# A minibinder against the GalNAc transferase 5 lectin domain

The target is the ricin B-type lectin domain of mouse polypeptide N-acetylgalactosaminyltransferase 5.

Target sequence: KAPVVRASGVLINMALGKCVSIENITVTLEDCDGSSQLQQFNYTWVRLIKHGEWCVAPIPEKGSLTLYHCDNRNNRLKWLHKSASAFHPELVDHIVFENYQQLLCMEGNFSQKTLKLAACNPMELQQKWKFE

Starting minibinder, 71 residues: SEEERRFELRLDARNEVYQLFEELYQEGASEAEMLRAGKELFRRFRGKGLDPEFEAEIWAEFEELIEEANQ

The two are predicted to dock like this:
């Protein structure tokens, strides 16, 4: 029987060991706390990164992230993660937004406790994430 | 532009594949039922001009979803 969501839990930056946390209408990086509801996310079968009714969304023109109301049909809320497809096999641990003519990836920024959206780089360890 | 339209069609096709998978799997569909539904969905996208190379790649992705869910 299929699990309800594809992955869930805290979203950990593999290089930094920090976790994504809700802060007002956006997300930040904080010390991981698996008991914190602010750090619980679902990666759904329709590729949303979801916390309640809110979804992590890209702002490509700013290289940043926001929270937006979830919508299963909104292409701008879709993230590829752990996809073994031929399209992006080198980015399997990355969280990828397919922008027109550009692949953008979530990247952690330790010094500012922020996440940004940057050009995907398979060699960039701060672009690698996992759910736990 | 036509290239932008093809890009959006590809995004829509992938979304429909994942939505189909999610709906059928939550309903307990068999692998055979999923594959049959997938073939019908792709017939509709071929009618809209989806390129065969992209179709083959998202079909492979659909099969990997089915395989992942059976682990």
């Amino acid at each position: 029987k299929a699990p309800v969501v594809r992955a869930s839990g805290v979203l950990i930056n593999m290089a930094l060991g920090k976790c994504v946390s809700i802060e007002n209408i956006t997300v930040t990086l904080e010390d991981c706390d698996g008991s914190s509801q602010l750090q619980q996310f679902n990666y759904t079968w329709v590729r949303l990164i979801k916390h309640g009714e809110w979804c992590v969304a890209p702002i490509p023109e700013k290289g940043s992230l926001t929270l937006y109301h979830c919508d299963n049909r909104n292409n701008r809320l879709k993230w590829l993660h752990k996809s073994a497809s031929a399209f992006h096999p080198e980015l399997v641990d990355h969280i990828v937004f397919e922008n027109y003519q550009q692949l953008l990836c979530m990247e952690g920024n330790f010094s500012q406790k922020t996440l940004k959206l940057a050009a995907c780089n398979p060699m960039e360890l701060q672009q690698k994430w996992k759910f736990e | 532009s036509e290239e932008e339209r093809r890009f959006e069609l590809r995004l829509d096709a992938r979304n429909e594949v994942y939505q189909l998978f999610e709906e059928l799997y939550q309903e307990g569909a068999s692998e055979a039922e999923m594959l049959r539904a997938g073939k019908e969905l792709f017939r509709r996208f071929r009618g809209k001009g989806l390129d065969p190379e992209f179709e083959a790649e998202i079909w492979a992705e659909f099969e990997e979803l089915i395989e992942e869910a059976n682990q």

The binder meets the site with its first and third helices. Helix 1 runs from a target loop bearing Glu98, Asn99 and Tyr100, past target Asn75 and Arg47, to target Trp45 and Pro3. Helix 3 lies across target Phe87 and reaches target Arg6. All structures and outcomes here are computed rather than measured, and real binding may differ.

Each trial mutates the incumbent, the best binder so far, and is compared with it.

## The arginines and the middle of the site

Following E68D, predicted binding is reduced. In helix 3, binder Glu68 forms a salt bridge with target Arg6, whereas aspartate only grazes target Ala2. The charge is the same, but a side chain one carbon shorter apparently cannot span the gap.

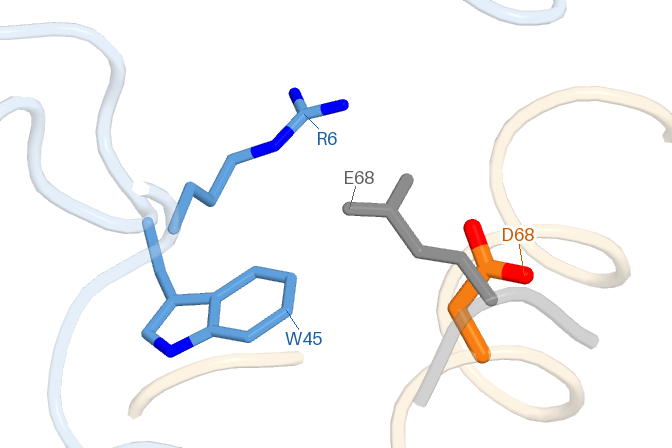
E68D near target Arg6 and Trp45, with the old side chain gray, the new one orange and target residues blue. Here and below, any dashes link polar atoms that lie close in one sampled model; some don't hold up in repeat predictions, and the text doesn't count them.

Summary for R14I: a predicted setback. Binder Arg14, in helix 1, pairs with target Glu98 and leans against target Arg47 and Phe87. Isoleucine keeps only Phe87. Binder Arg10 takes over the salt bridge, which seems insufficient compensation.

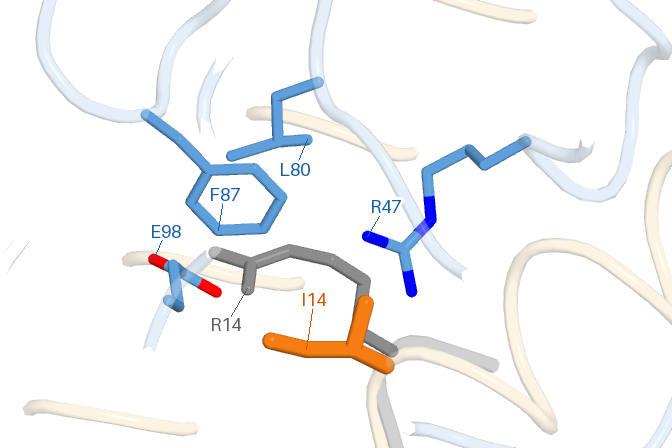
R14I with target Arg47, Leu80, Phe87 and Glu98.

Modeling suggests that, upon L11Q/N15D/F21A, the binder loses much of its affinity. Along helix 1, Gln11 only brushes target Asn75 and Glu98, where leucine sat snugly. Binder Asp15 trades asparagine's hydrogen bonds for salt bridges to target Arg47 and Lys78, and Ala21 still meets target Trp45, though without a ring. Lost hydrophobic surface is a plausible cause, but these mutations cannot be judged separately here.

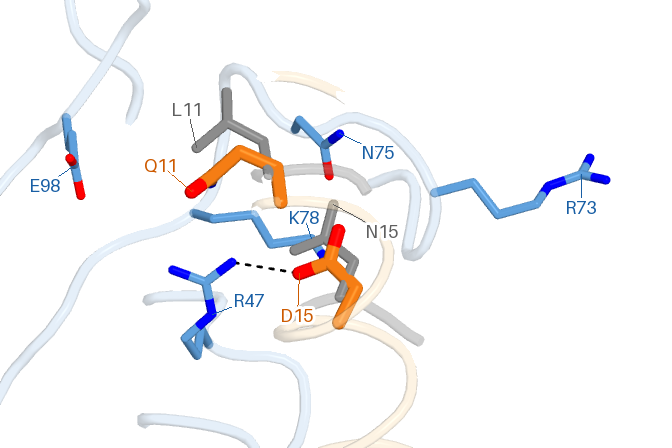
N15D and L11Q with target Arg47, Arg73, Asn75, Lys78 and Glu98.

E61K is flagged as probably far looser than the incumbent. Binder Glu61, in helix 3, rests against target Ser85. With lysine, the binder cannot be placed reliably, so there are no new contacts to interpret. The charge reversal may be responsible.

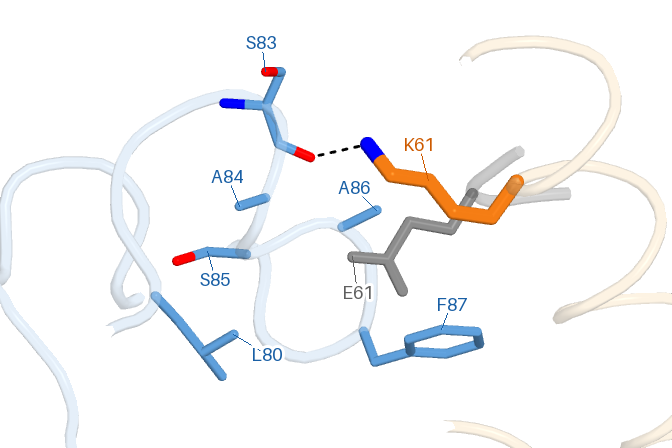
E61K with target Leu80 and Ser83 through Phe87.

The binder receives E16Y, and the predicted outcome is a decline in binding. Neither side chain at this helix 1 position steadily touches the target. Binder Tyr25 gains a hydrogen bond to the backbone of target Ala2, so the contacts leave the decline unexplained.

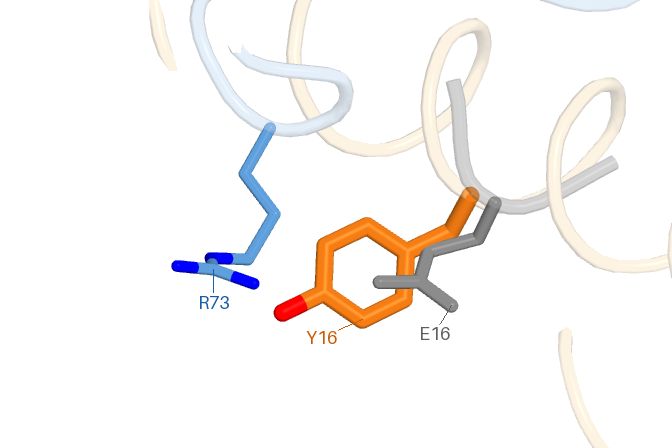
E16Y with target Arg73.

## Around target Tyr100 and Phe87

Following E3F, predicted binding is greatly reduced. Binder Glu3, early in helix 1, skims target Tyr100, while phenylalanine settles against target Gln101. The added contact does not explain the loss, and it cautions against equating more contact with a better design.

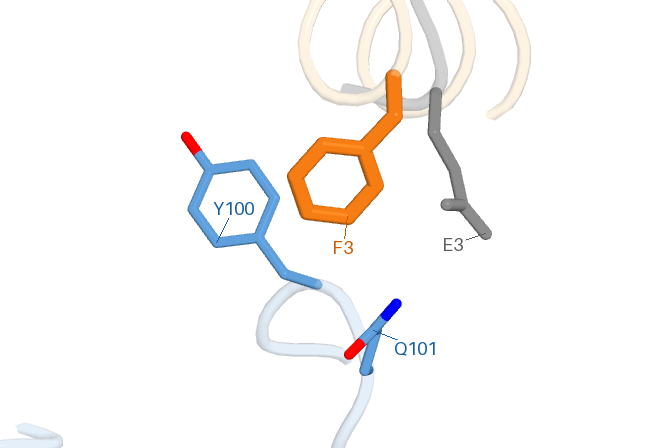
E3F with target Tyr100 and Gln101.

F54L amounts to a predicted setback. Binder Phe54, in helix 3, lies against target Phe87, and leucine loses that contact. Both side chains are hydrophobic, so the ring's reach or flat shape probably matters.

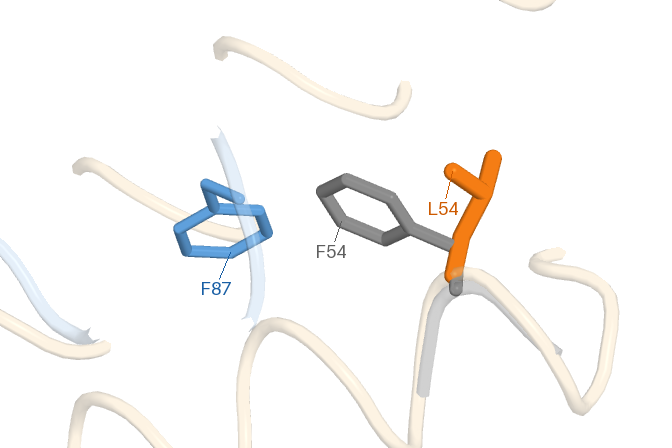
F54L with target Phe87.

Modeling suggests that F7I costs the binder a great deal of affinity. In helix 1, Phe7 nestles against target Asn99 and Tyr100, but isoleucine finds no stable partner. The binder shifts, and its Leu11 and Asp12 leave target Asn75 for Tyr100. A short, branched side chain seems unable to hold this end in register.

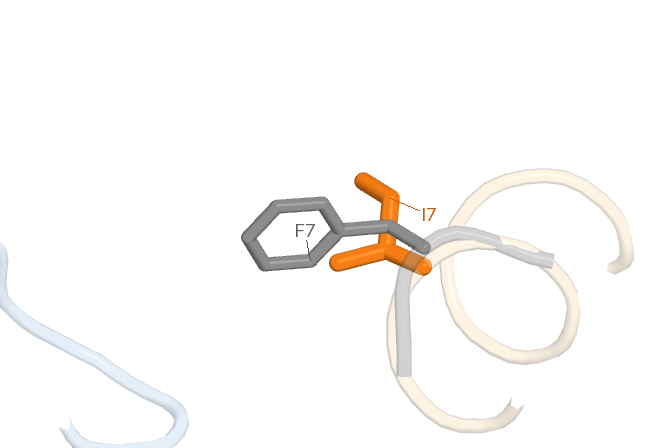
F7I, with the old binder laid onto the new pose and no target residue close enough to draw.

F7H/Q19W/E22V is flagged as probably looser than the incumbent. In helix 1, His7 stays against target Tyr100 and hydrogen-bonds to that loop's backbone. Binder Trp19 covers target Val46, Asn72 and Arg73, a patch glutamine hardly reached, and Val22 keeps glutamate's contacts with target Trp45 and Val46. Binder Asn15, however, exchanges its hydrogen bonds to target Arg47 and Asn75 for one to Lys78, which may offset the gains.

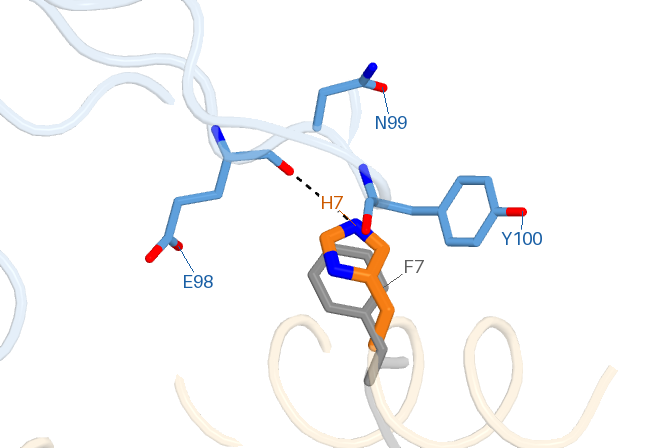
F7H with target Glu98, Asn99 and Tyr100.

## The ends of the interface and target Asn75

The binder receives S1G/I58H/E68Y, with essentially no change in predicted binding. Its first residue loses a glancing contact with target Tyr100. In helix 3, His58 lacks isoleucine's contact with target Phe87, and Tyr68 gives up the bridge to target Arg6 to lie against Val4. That bridge thus seems replaceable in some settings. The incumbent stays.

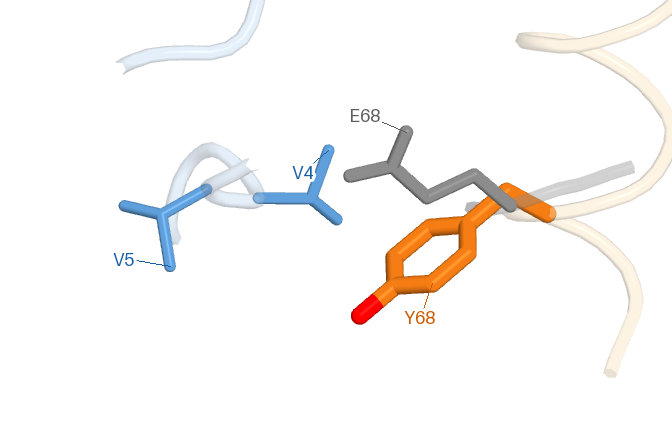
E68Y with target Val4 and Val5, the old binder laid onto the new pose.

Following E4M, predicted binding is about unaltered, and the mutation is not kept. Methionine in helix 1 leans on target Tyr100 as glutamate does, suggesting that this contact needs no charge.

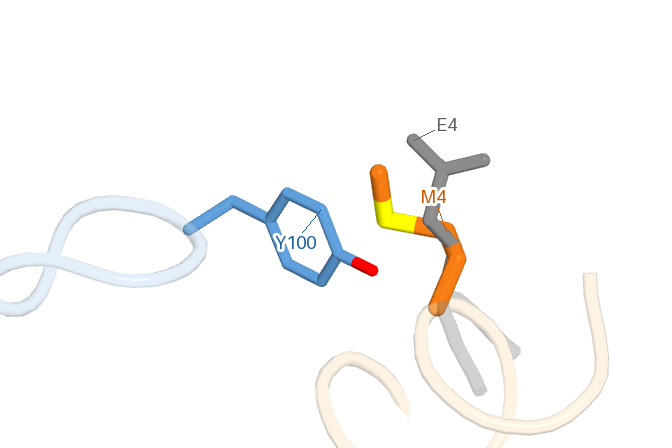
E4M with target Tyr100.

Summary for L11S: a predicted setback. Binder Leu11 fits against target Asn75 and Glu98, whereas serine scarcely reaches Asn75. Binder Asp12 also loses its hydrogen bond to that residue. The small, polar side chain probably leaves this space underfilled.

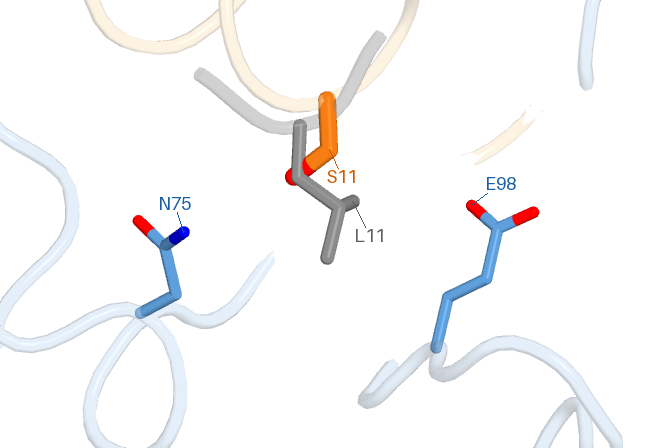
L11S with target Asn75 and Glu98.

Modeling suggests that, upon D12K, the binder loses affinity. Its Asp12 hydrogen-bonds to target Asn75, while lysine makes no lasting contact. The lost bond may contribute, as may adding positive charge near a basic stretch of the target.

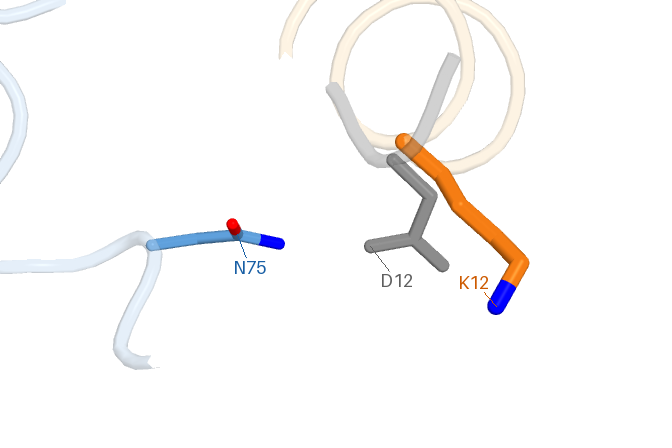
D12K with target Asn75.

## Target Phe87 and the helices around the site

E57K is flagged in the prediction as probably tighter than the incumbent, and it replaces the starting design. Both glutamate and lysine at this helix 3 position touch target Phe87. Elsewhere, binder Tyr18 gains a hydrogen bond to target Ser83 and binder Glu61 reaches Phe87, while binder Leu11 and Arg14 release target Asn75 and Arg47, respectively. The benefit may come from this resettling, since lysine forms no salt bridge with the target.

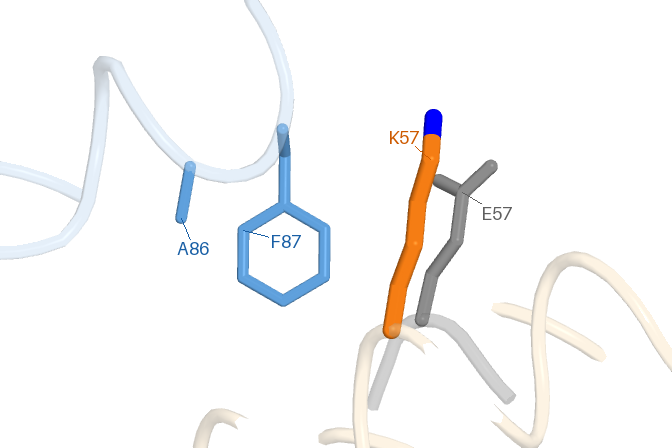
E57K with target Ala86 and Phe87.

The binder, now carrying E57K, receives G38L, and predicted binding shows no real change. Neither residue at this helix 2 position engages the target. Binder Ile58 slips off target Phe87 at no evident cost, and the mutation is dropped.

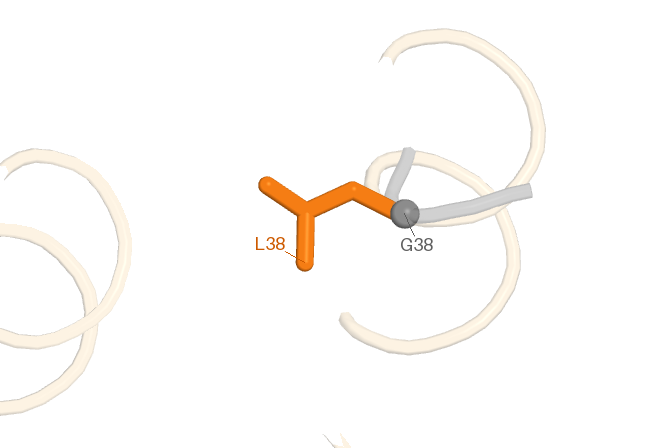
G38L, with no target residue close enough to draw.

Following F54Y, predicted binding is essentially unaltered, so the incumbent stays. Tyrosine keeps the contact with target Phe87 that leucine lost, supporting the inference that binder position 54 suits an aromatic ring.

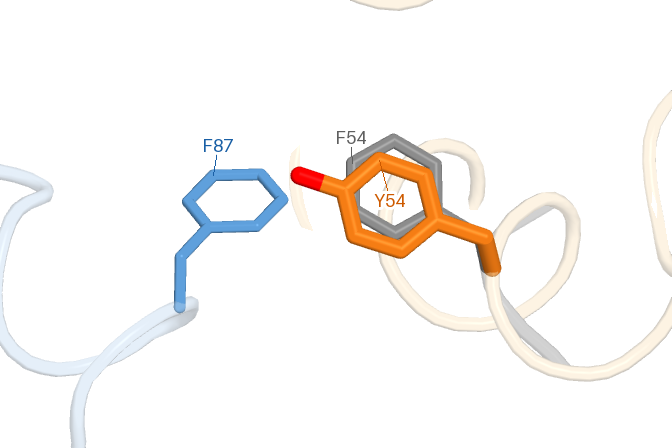
F54Y with target Phe87.

## Target Arg47 and Ser83

Summary for E4Q/N15D/Y18F: a predicted improvement, and all three helix 1 mutations are carried forward. Binder Gln4 stays against target Tyr100. Binder Asp15 turns a hydrogen bond with target Arg47 into a salt bridge and still bonds to target Asn75, although binder Asp12 no longer does. Binder Phe18 lacks the hydroxyl that bonded to target Ser83 but rests against both Ser83 and Arg47. The new charge pair is an appealing explanation, yet N15D also appeared in the much poorer L11Q/N15D/F21A and is never tested alone.

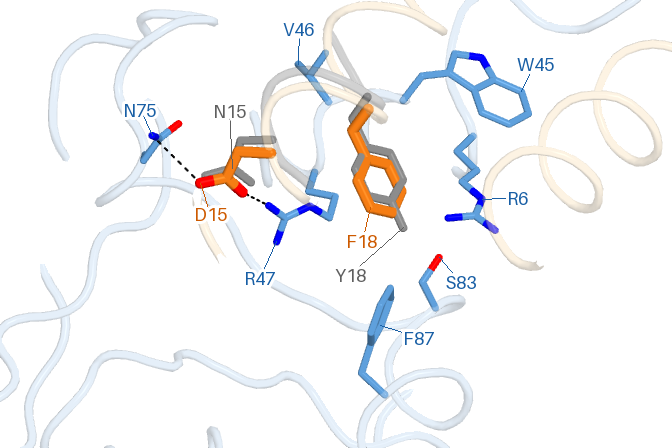
Y18F and N15D with target residues including Trp45, Arg47, Asn75 and Ser83.

Modeling suggests that, upon E61L, the binder loses affinity. In this incumbent, Glu61 forms a salt bridge with target Arg6, hydrogen-bonds to target Ser83 and touches target Phe87. Leucine retains only Phe87. Together with E61K, this points to a preference for a carboxylate here.

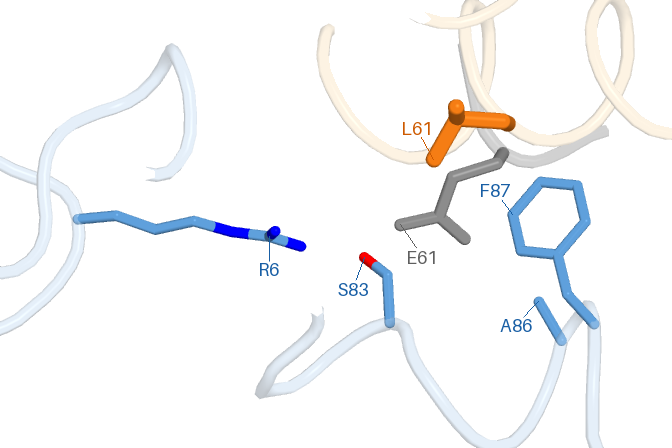
E61L with target Arg6, Ser83, Ala86 and Phe87.

## The interface as a whole

The best design overall is E4Q/N15D/Y18F/E57K. It is predicted to bind far better than the start, and its interface is modeled with confidence.

Final sequence: SEEQRRFELRLDARDEVFQLFEELYQEGASEAEMLRAGKELFRRFRGKGLDPEFEAKIWAEFEELIEEANQ

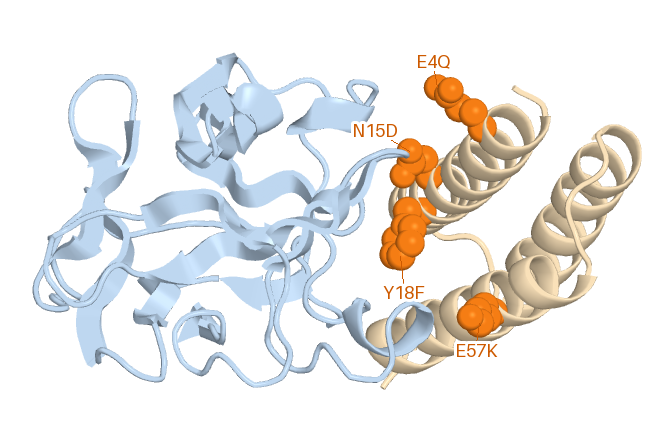
The final complex, with the target pale blue, the binder pale orange and side chains that differ from the start as orange spheres.

On binder helix 1, the predictions favor phenylalanine at 7 against the target's Tyr100 loop, with leucine at 11 and arginine at 14 meeting target Glu98. Aspartate at 15 and phenylalanine at 18 suit target Arg47, at least alongside glutamine at the tolerant position 4. Binder Phe21, Tyr25 and Leu65 surround target Trp45, though none is tested alone.

On helix 3, they favor an aromatic ring at 54 and lysine at 57 beside target Phe87, with glutamates at 61 and 68 reaching target Arg6. They disfavor shrinking the side chains at binder positions 7, 11, 14 and 54, shortening 68 to aspartate, placing lysine at 12 or 61 or leucine at 61, and replacing the peripheral glutamates at 3 and 16 with aromatic rings.